# Designing a nanobody against bacterial acetolactate synthase

The surface our binder covers on bacterial acetolactate synthase is made of a helix, a loop and the strand that follows. It offers hydrophobic side chains, exposed backbone and charges of both signs.

Target sequence: MNPHTLAQPAFAQHTLHIHAQPRPEVMERVLRVVRHRGFNLCALNMEQDCQQLRITVTVESVRPIQQLWSQLVKLVDVSRVDALEQQPRIRA

Starting nanobody: EVQLVESGGGLVQAGESLRLSCAASGSVGIIAEWGWYRQPPGKQREGVAAIYFNGATEYAESVKGRFAISKANAKNTVYLQMNSLRPEDTAVYYCKVKQFRGSYWGQGTQVTVSS

This is the structural model for those sequences.
Amino acid sequence: MNPHTLAQPAFAQHTLHIHAQPRPEVMERVLRVVRHRGFNLCALNMEQDCQQLRITVTVESVRPIQQLWSQLVKLVDVSRVDALEQQPRIRA
Amino acid sequence: EVQLVESGGGLVQAGESLRLSCAASGSVGIIAEWGWYRQPPGKQREGVAAIYFNGATEYAESVKGRFAISKANAKNTVYLQMNSLRPEDTAVYYCKVKQFRGSYWGQGTQVTVSS
Repeated sequence: MNPHTLAQPAFAQHTLHIHAQPRPEVMERVLRVVRHRGFNLCALNMEQDCQQLRITVTVESVRPIQQLWSQLVKLVDVSRVDALEQQPRIRA
Repeated sequence: EVQLVESGGGLVQAGESLRLSCAASGSVGIIAEWGWYRQPPGKQREGVAAIYFNGATEYAESVKGRFAISKANAKNTVYLQMNSLRPEDTAVYYCKVKQFRGSYWGQGTQVTVSS
């Protein structure tokens, strides 16, 4: 299709790296926040050891990713949420 | 823009305590992480302590049990209580703030621990 059919806002994909306590319910709370804030889940990875849970979520929405970030940083068992750059055109 | 002002550094003898403060001002939104870092003479800057929005803390192994990080959200201020100081704790201590996509550093405060 020609570029002009893309007049509607393009959804940006965002990747968040979440560092959390390795408690069973943390993943469920993270996913619930993603859903409740109106973000579509595109990819999910989880790595856990006895000291830390690391969750990588890739999401998309018309909503600003800062809205999701701000809610995730407030979760009790979440210590850090790092926002990676949105889909950049860095190699033009 | 966020400006950070550290205070509380000085010269103390081994075994004594100091309390560092770092106040944030300017466009202070959600601060996801406060950090204390230090640069010993002739060495690279290293992490000392961090406190996250939810109050969780992390410490370098060399300071665990001796240092305590805390924050006062109403004052946009982070503290570092340094107990049982050793000569190897001598360094310039820096405050760092991390927000959504930005990080800001203070100018540092000197801590000198004599034997």

Numbering is sequential along each chain rather than by an antibody scheme. Every structure and effect on binding here is computed from a model of the interface, not measured.

At the start, the binder's CDR1 loop rests on the target helix around W69. CDR2 reaches from V73 across the loop to R80, and CDR3 spans helix and strand. Each candidate is made from the best design so far and compared with it.

## 1. Candidate F53N, A56V

We first assess F53N with A56V, both in CDR2, and predicted binding is weaker than that of the starting design. The F53 ring lies against the target's V73 and K74, while A56 has no steady contact. The variant cannot be placed reliably, so losing the ring's hydrophobic cover is only a possible cause.

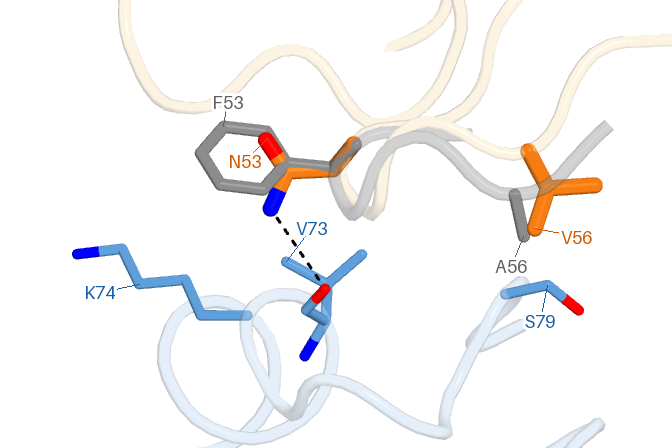
F53N and A56V near target V73, K74 and S79, with old side chains gray, new ones orange and target residues blue. The close-ups each come from a single predicted structure, whose polar contacts are dashed; the description keeps to bonds found in a majority of the models.

## 2. Candidate I30Y, N54V, F100L

According to the structural model, I30Y, N54V and F100L, one in each CDR, decrease binding. The binder's I30 touches target W69 and S70, N54 hydrogen-bonds to the backbone of V76 and V78, and F100 lies against I65, Q66, W69 and A83. Valine has no side-chain donor and leucine covers less than phenylalanine, but with no dependable placement we cannot apportion the loss.

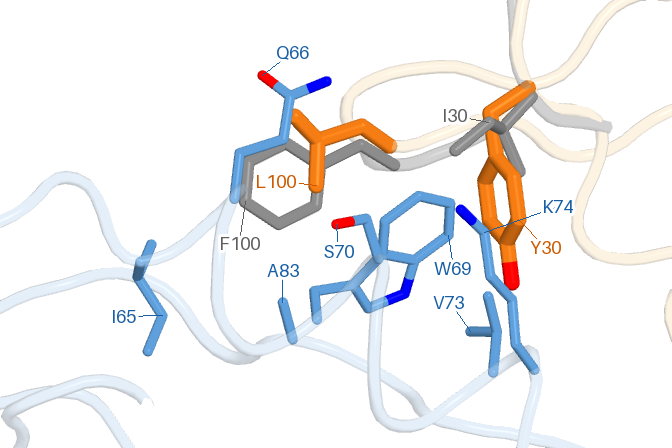
F100L and I30Y, laid onto the earlier pose, near target I65, Q66, W69 and S70.

## 3. Candidate A32G, F53Q, N54I

My read on A32G in CDR1 with F53Q and N54I in CDR2 is a probable loss in predicted affinity. The edits remove a methyl group beside target W69, the ring on V73 and K74, and the amide facing the loop. The binding mode becomes uncertain. Once again, a hydrophobic residue at binder position 54 may leave the target's backbone without a partner.

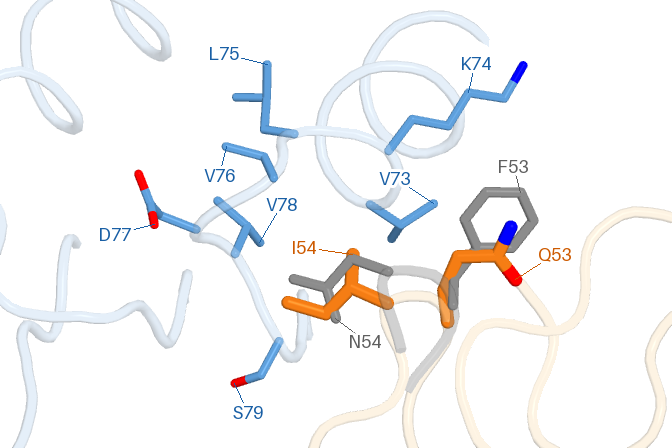
N54I and F53Q beside the target stretch from V73 to S79.

## 4. Candidate Y52L, F53Y, R101H

Next come Y52L and F53Y in CDR2 with R101H in CDR3, and predicted binding is on par with the best design so far. Leucine keeps Y52's contacts with target S79 and R80, and Y53 still covers V73 and K74. H101 gives up arginine's hydrogen bond to the L84 backbone and leans on Q66, while the binder's E58 gains a salt bridge with R80. These changes may offset one another, and the starting design stays.

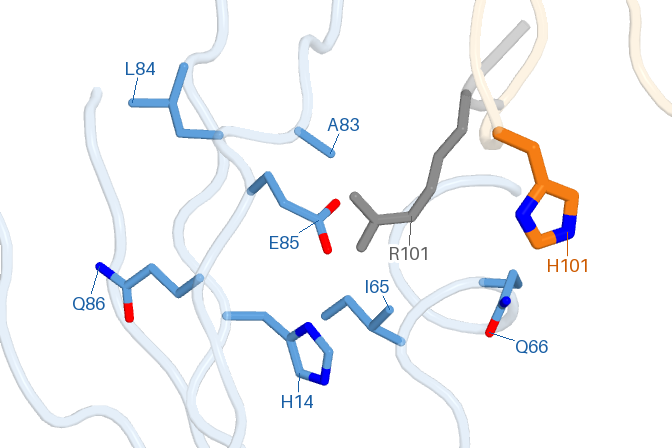
R101H near target I65, Q66, A83 and L84.

## 5. Candidate A32G, N54S

In the model, A32G with N54S leaves binding about unchanged. G32 only grazes target W69 and S79. The shorter serine keeps the hydrogen bond to the V78 backbone but not to V76, and the binder's R101 loses its bond to L84. A small polar residue apparently suffices at 54, but the pair is not adopted.

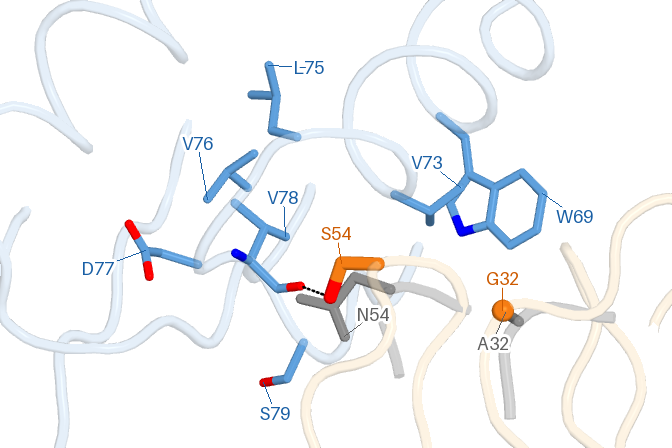
N54S and A32G near target W69, V76 and V78.

## 6. Candidate Y52K, F100V

Y52K in CDR2 with F100V in CDR3 probably costs predicted affinity. Lysine would bring a positive charge toward target R80, and valine is probably too short to span the patch from I65 to A83. Both explanations are inferences, since the variant finds no trustworthy position.

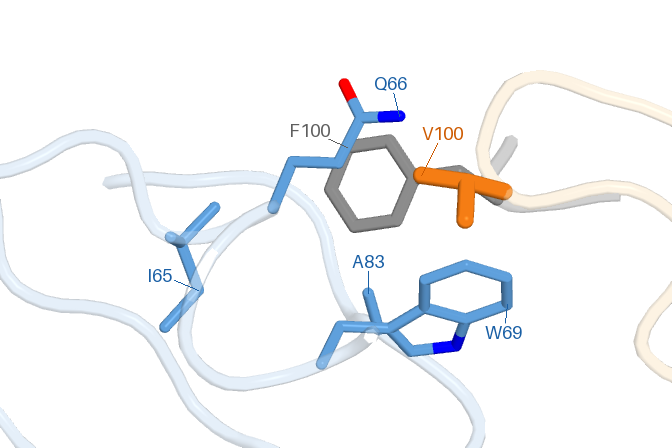
F100V, laid onto the earlier pose, with target I65, Q66, W69 and A83.

## 7. Candidate A32G, N54S, K98R

For A32G and N54S together with K98R in CDR3, predicted binding is stronger than that of the best design so far. G32 and S54 behave as in candidate 5, R101 again loses its bond to L84, and the binder shifts on the target. Like lysine, R98 forms a salt bridge with target D82 while close to the like-charged R80, but it also rests against R80.

Only K98R separates this candidate from candidate 5, so it earns the credit in this setting. Arginine's flat guanidinium group can lie against another arginine despite the charge, which may explain the gain. All three edits are carried forward.

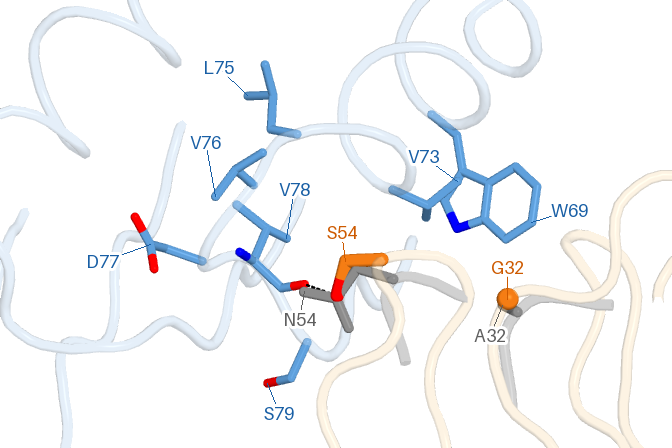
N54S and A32G with target W69, V73, V78 and S79.

## 8. Candidate G32K, Y52K, S54G

The model predicts that G32K, Y52K and S54G decrease binding sharply. A long, charged chain replaces glycine beside target W69, another replaces the ring on S79, and the hydroxyl facing V78 disappears. Crowding, repulsion from R80 and a lost hydrogen bond are all plausible, but no reliable complex emerges to distinguish them.

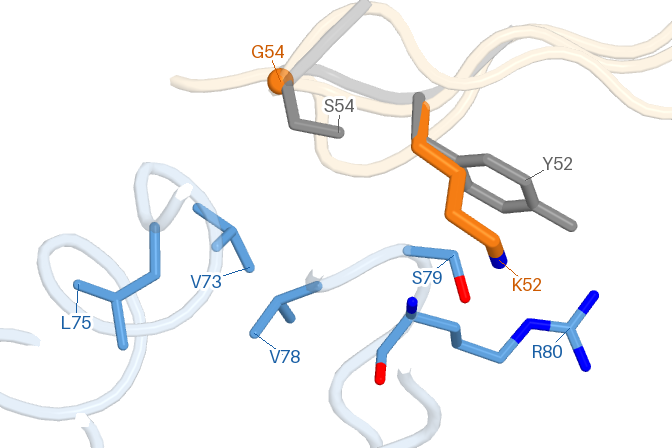
Y52K and S54G, laid onto the earlier pose, near target V78, S79 and R80.

## 9. Candidate Y52H, R101K

I read Y52H with R101K as a likely large loss in predicted affinity. The binder's Y52 rests on target S79, whereas R101 now only brushes Q66. That makes the smaller, more polar histidine the likelier cause, although the edit is not isolated and the variant's placement is uncertain.

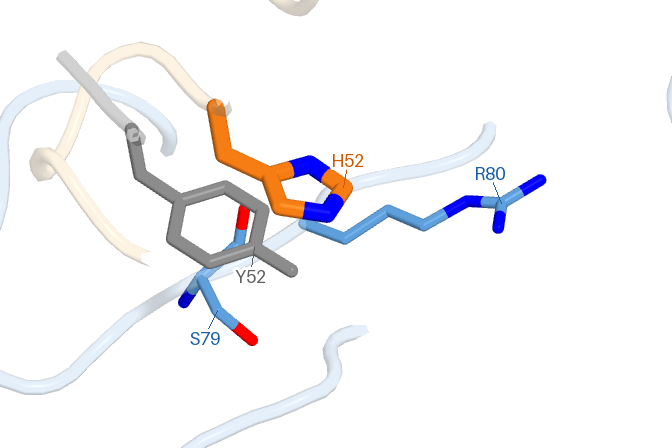
Y52H beside target S79 and R80.

## 10. Candidate F53S, A56V

Here we assess F53S with A56V in CDR2, and predicted binding is far stronger than that of the best design so far. Position 53 trades contact with target K74 for V73, and V56 reaches D77, where alanine had no steady partner. The binder shifts, and S54 gains a backbone-to-backbone hydrogen bond with V73. The edits may together let CDR2 settle more snugly on the target loop, and both are kept.

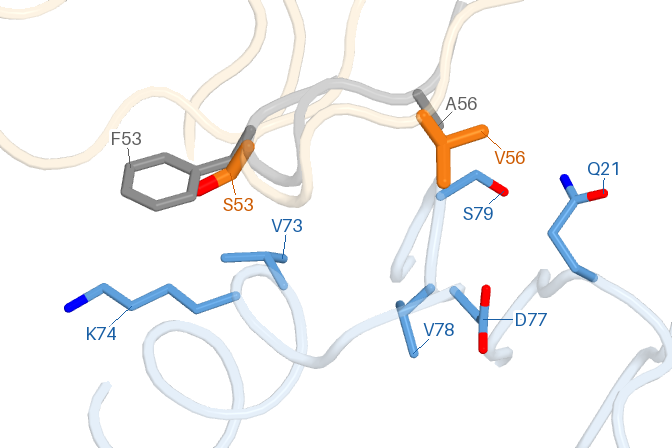
F53S and A56V near target Q21, V73, K74 and D77.

## 11. Candidate I30L, Y52F, S53N

According to the model, I30L in CDR1 with Y52F and S53N in CDR2 increases binding. Where isoleucine touched only target W69, L30 reaches W69, S70 and K74. F52 retains S79 and R80 without a hydroxyl, and N53 retains V73. Leucine's wider coverage of the helix is a plausible but unproven cause, and all three edits go forward.

The design now contains N53 and V56, the pair that lost in candidate 1. Their value evidently depends on the surrounding residues.

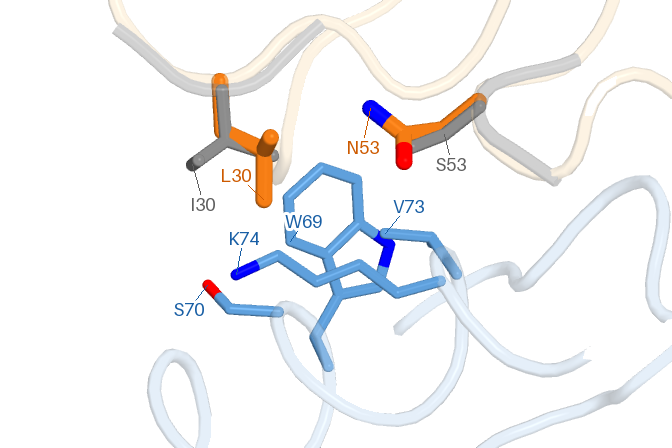
I30L and S53N with target W69, S70, V73 and K74.

## 12. Candidate F52Q, V56M

F52Q with V56M, both in CDR2, looks like a large loss in predicted affinity. F52 covers target S79 and R80, and V56 now nestles against Q21, D77 and S79. Glutamine is polar and methionine is longer than valine, so either might spoil this fit. The model cannot settle on a position for the variant.

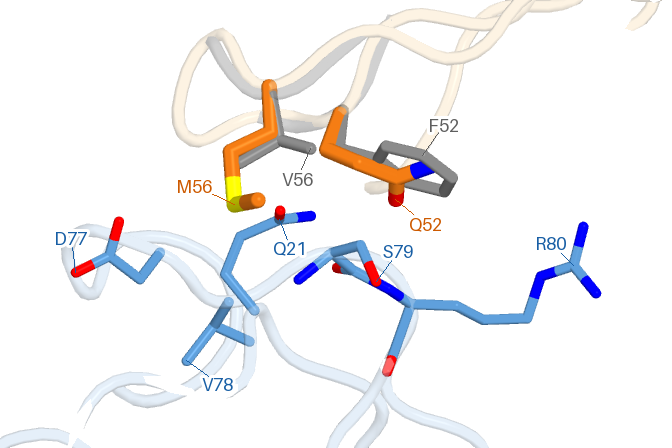
V56M and F52Q, laid onto the earlier pose, near target Q21, D77, S79 and R80.

## 13. Candidate F52Y, N53L

With F52Y and N53L, predicted binding roughly matches the best design so far. Tyrosine keeps target S79 and R80. L53 adds K74 to its contact with V73, but the binder's L30 loses K74, so the contact seems merely to change hands. Neither edit is kept.

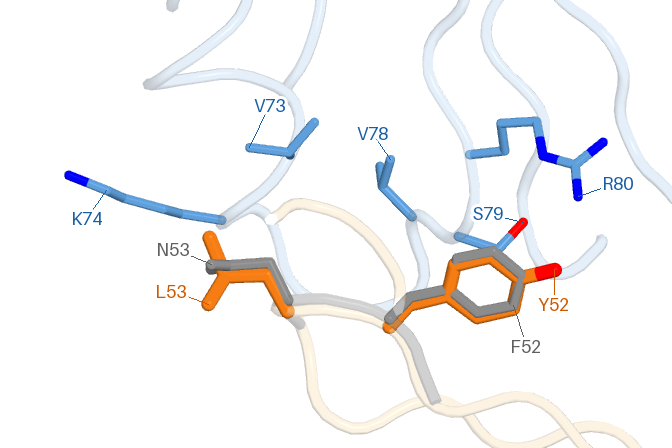
F52Y and N53L near target V73, K74, S79 and R80.

## 14. Candidate V28I, N53L, V56E

The model has V28I in CDR1, with N53L and V56E in CDR2, decreasing binding greatly. Position 28 makes no steady contact before or after, and L53 repeats the K74 exchange tolerated in candidate 13. E56 hydrogen-bonds to target Q21 but presses its negative charge against D77. That repulsion is the likeliest explanation.

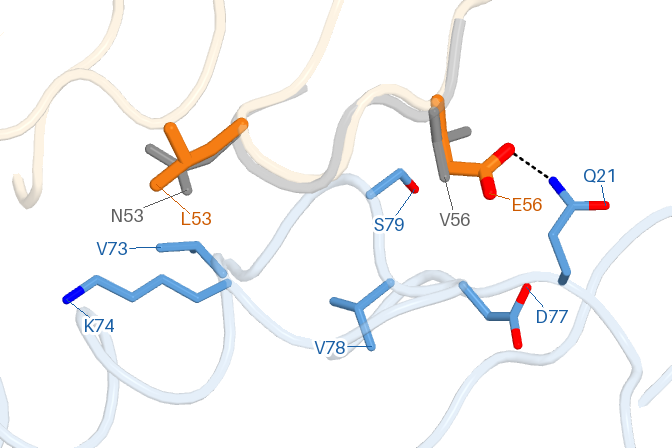
V56E and N53L near target Q21, V73, K74 and D77.

## 15. Candidate E33D, S54Y

My reading of E33D in CDR1 with S54Y in CDR2 is a probable steep drop in predicted affinity. The binder's E33 forms a salt bridge with target R80, which the shorter aspartate may struggle to reach. Tyrosine may also crowd the spot where S54 bonds to the V73 and V78 backbone. The new contacts are too uncertain to confirm either idea.

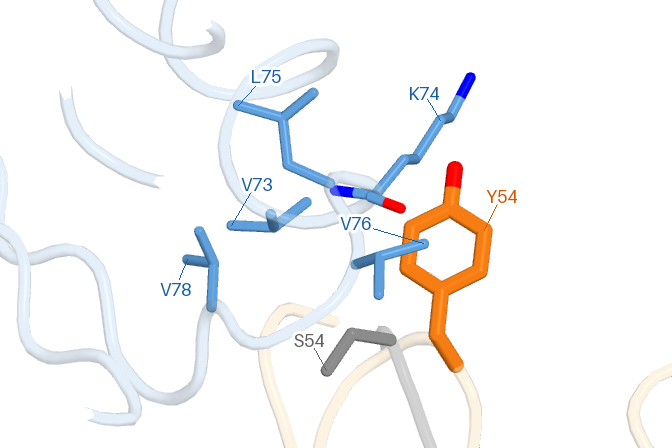
S54Y, laid onto the earlier pose, beside target V73, L75 and V78.

## 16. Candidate S54N, V56A, R101L

For S54N and V56A in CDR2 with R101L in CDR3, predicted binding is far weaker than that of the best design so far. N54 touches target V76 and bonds to the V76 and V78 backbone, but the backbone bond to V73 is gone. A56 loses valine's contacts, L30 lets go of K74, and N53 leaves V73. L101 turns arginine's glancing contacts into a firmer one with A83, apparently too little to compensate.

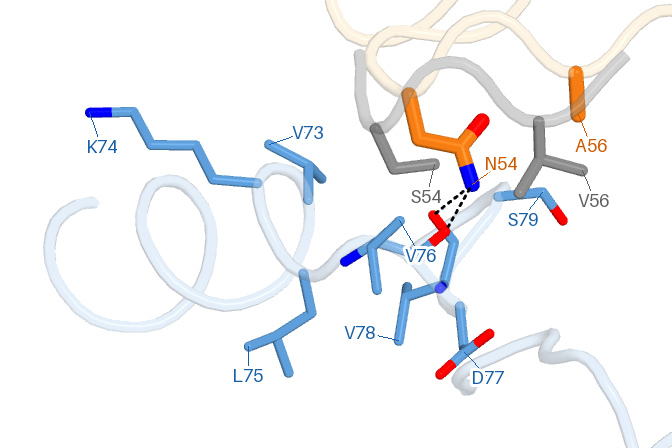
S54N and V56A along the target stretch from V73 to S79.

## 17. Candidate F52Y, S54N, V56A

According to the model, F52Y, S54N and V56A strongly decrease binding. Y52 keeps target S79 but loses R80, and A56 again lacks a steady partner. N54 bonds to the backbone of L75, V76 and V78, but not V73. The pair shared with candidate 16 is the likely cause, which suggests that extra hydrogen bonds need not make up for a poorer fit.

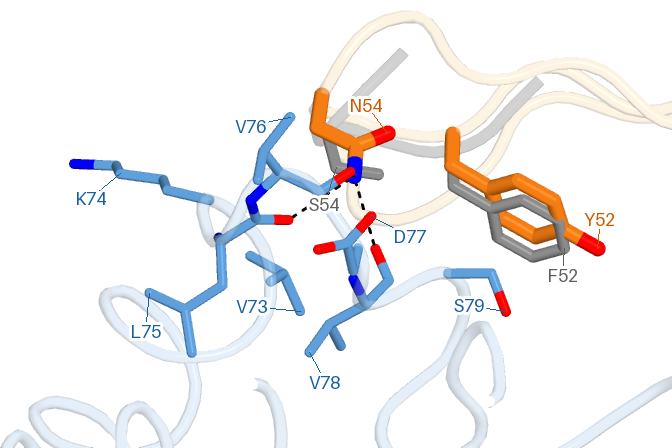
S54N and F52Y near target L75, V76, V78 and R80.

## What this target wants from a binder

The best design overall is candidate 11, carrying I30L, A32G, Y52F, F53N, N54S, A56V and K98R. Its interface is modelled with confidence, and its predicted binding is far stronger than at the start.

Final sequence: EVQLVESGGGLVQAGESLRLSCAASGSVGLIGEWGWYRQPPGKQREGVAAIFNSGVTEYAESVKGRFAISKANAKNTVYLQMNSLRPEDTAVYYCKVRQFRGSYWGQGTQVTVSS

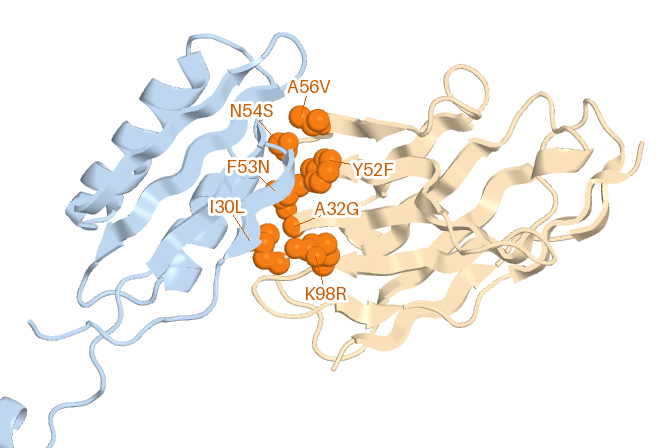
The final complex, with the target pale blue, the binder pale orange and side chains that differ from the start as orange spheres.

On the target helix, the predictions favor hydrophobic cover: the binder's L30 over W69, S70 and K74, and F100 over I65, Q66, W69 and A83. On the strand they favor E33 paired with target R80, R98 paired with D82, and a large, mostly nonpolar residue at 52 against S79 and R80.

Around the target loop, they favor a small, polar S54 bonded to the backbone, together with a compact V56 against Q21, D77 and S79. Binder position 53, beside V73, accepts varied side chains depending on context.

The predictions argue against lysine, histidine or glutamine at 52, hydrophobic or bulky residues at 54, a negative charge at 56, smaller residues at 100, and returning 54 and 56 together to asparagine and alanine. Each of these came with other edits, so the warnings remain inferences.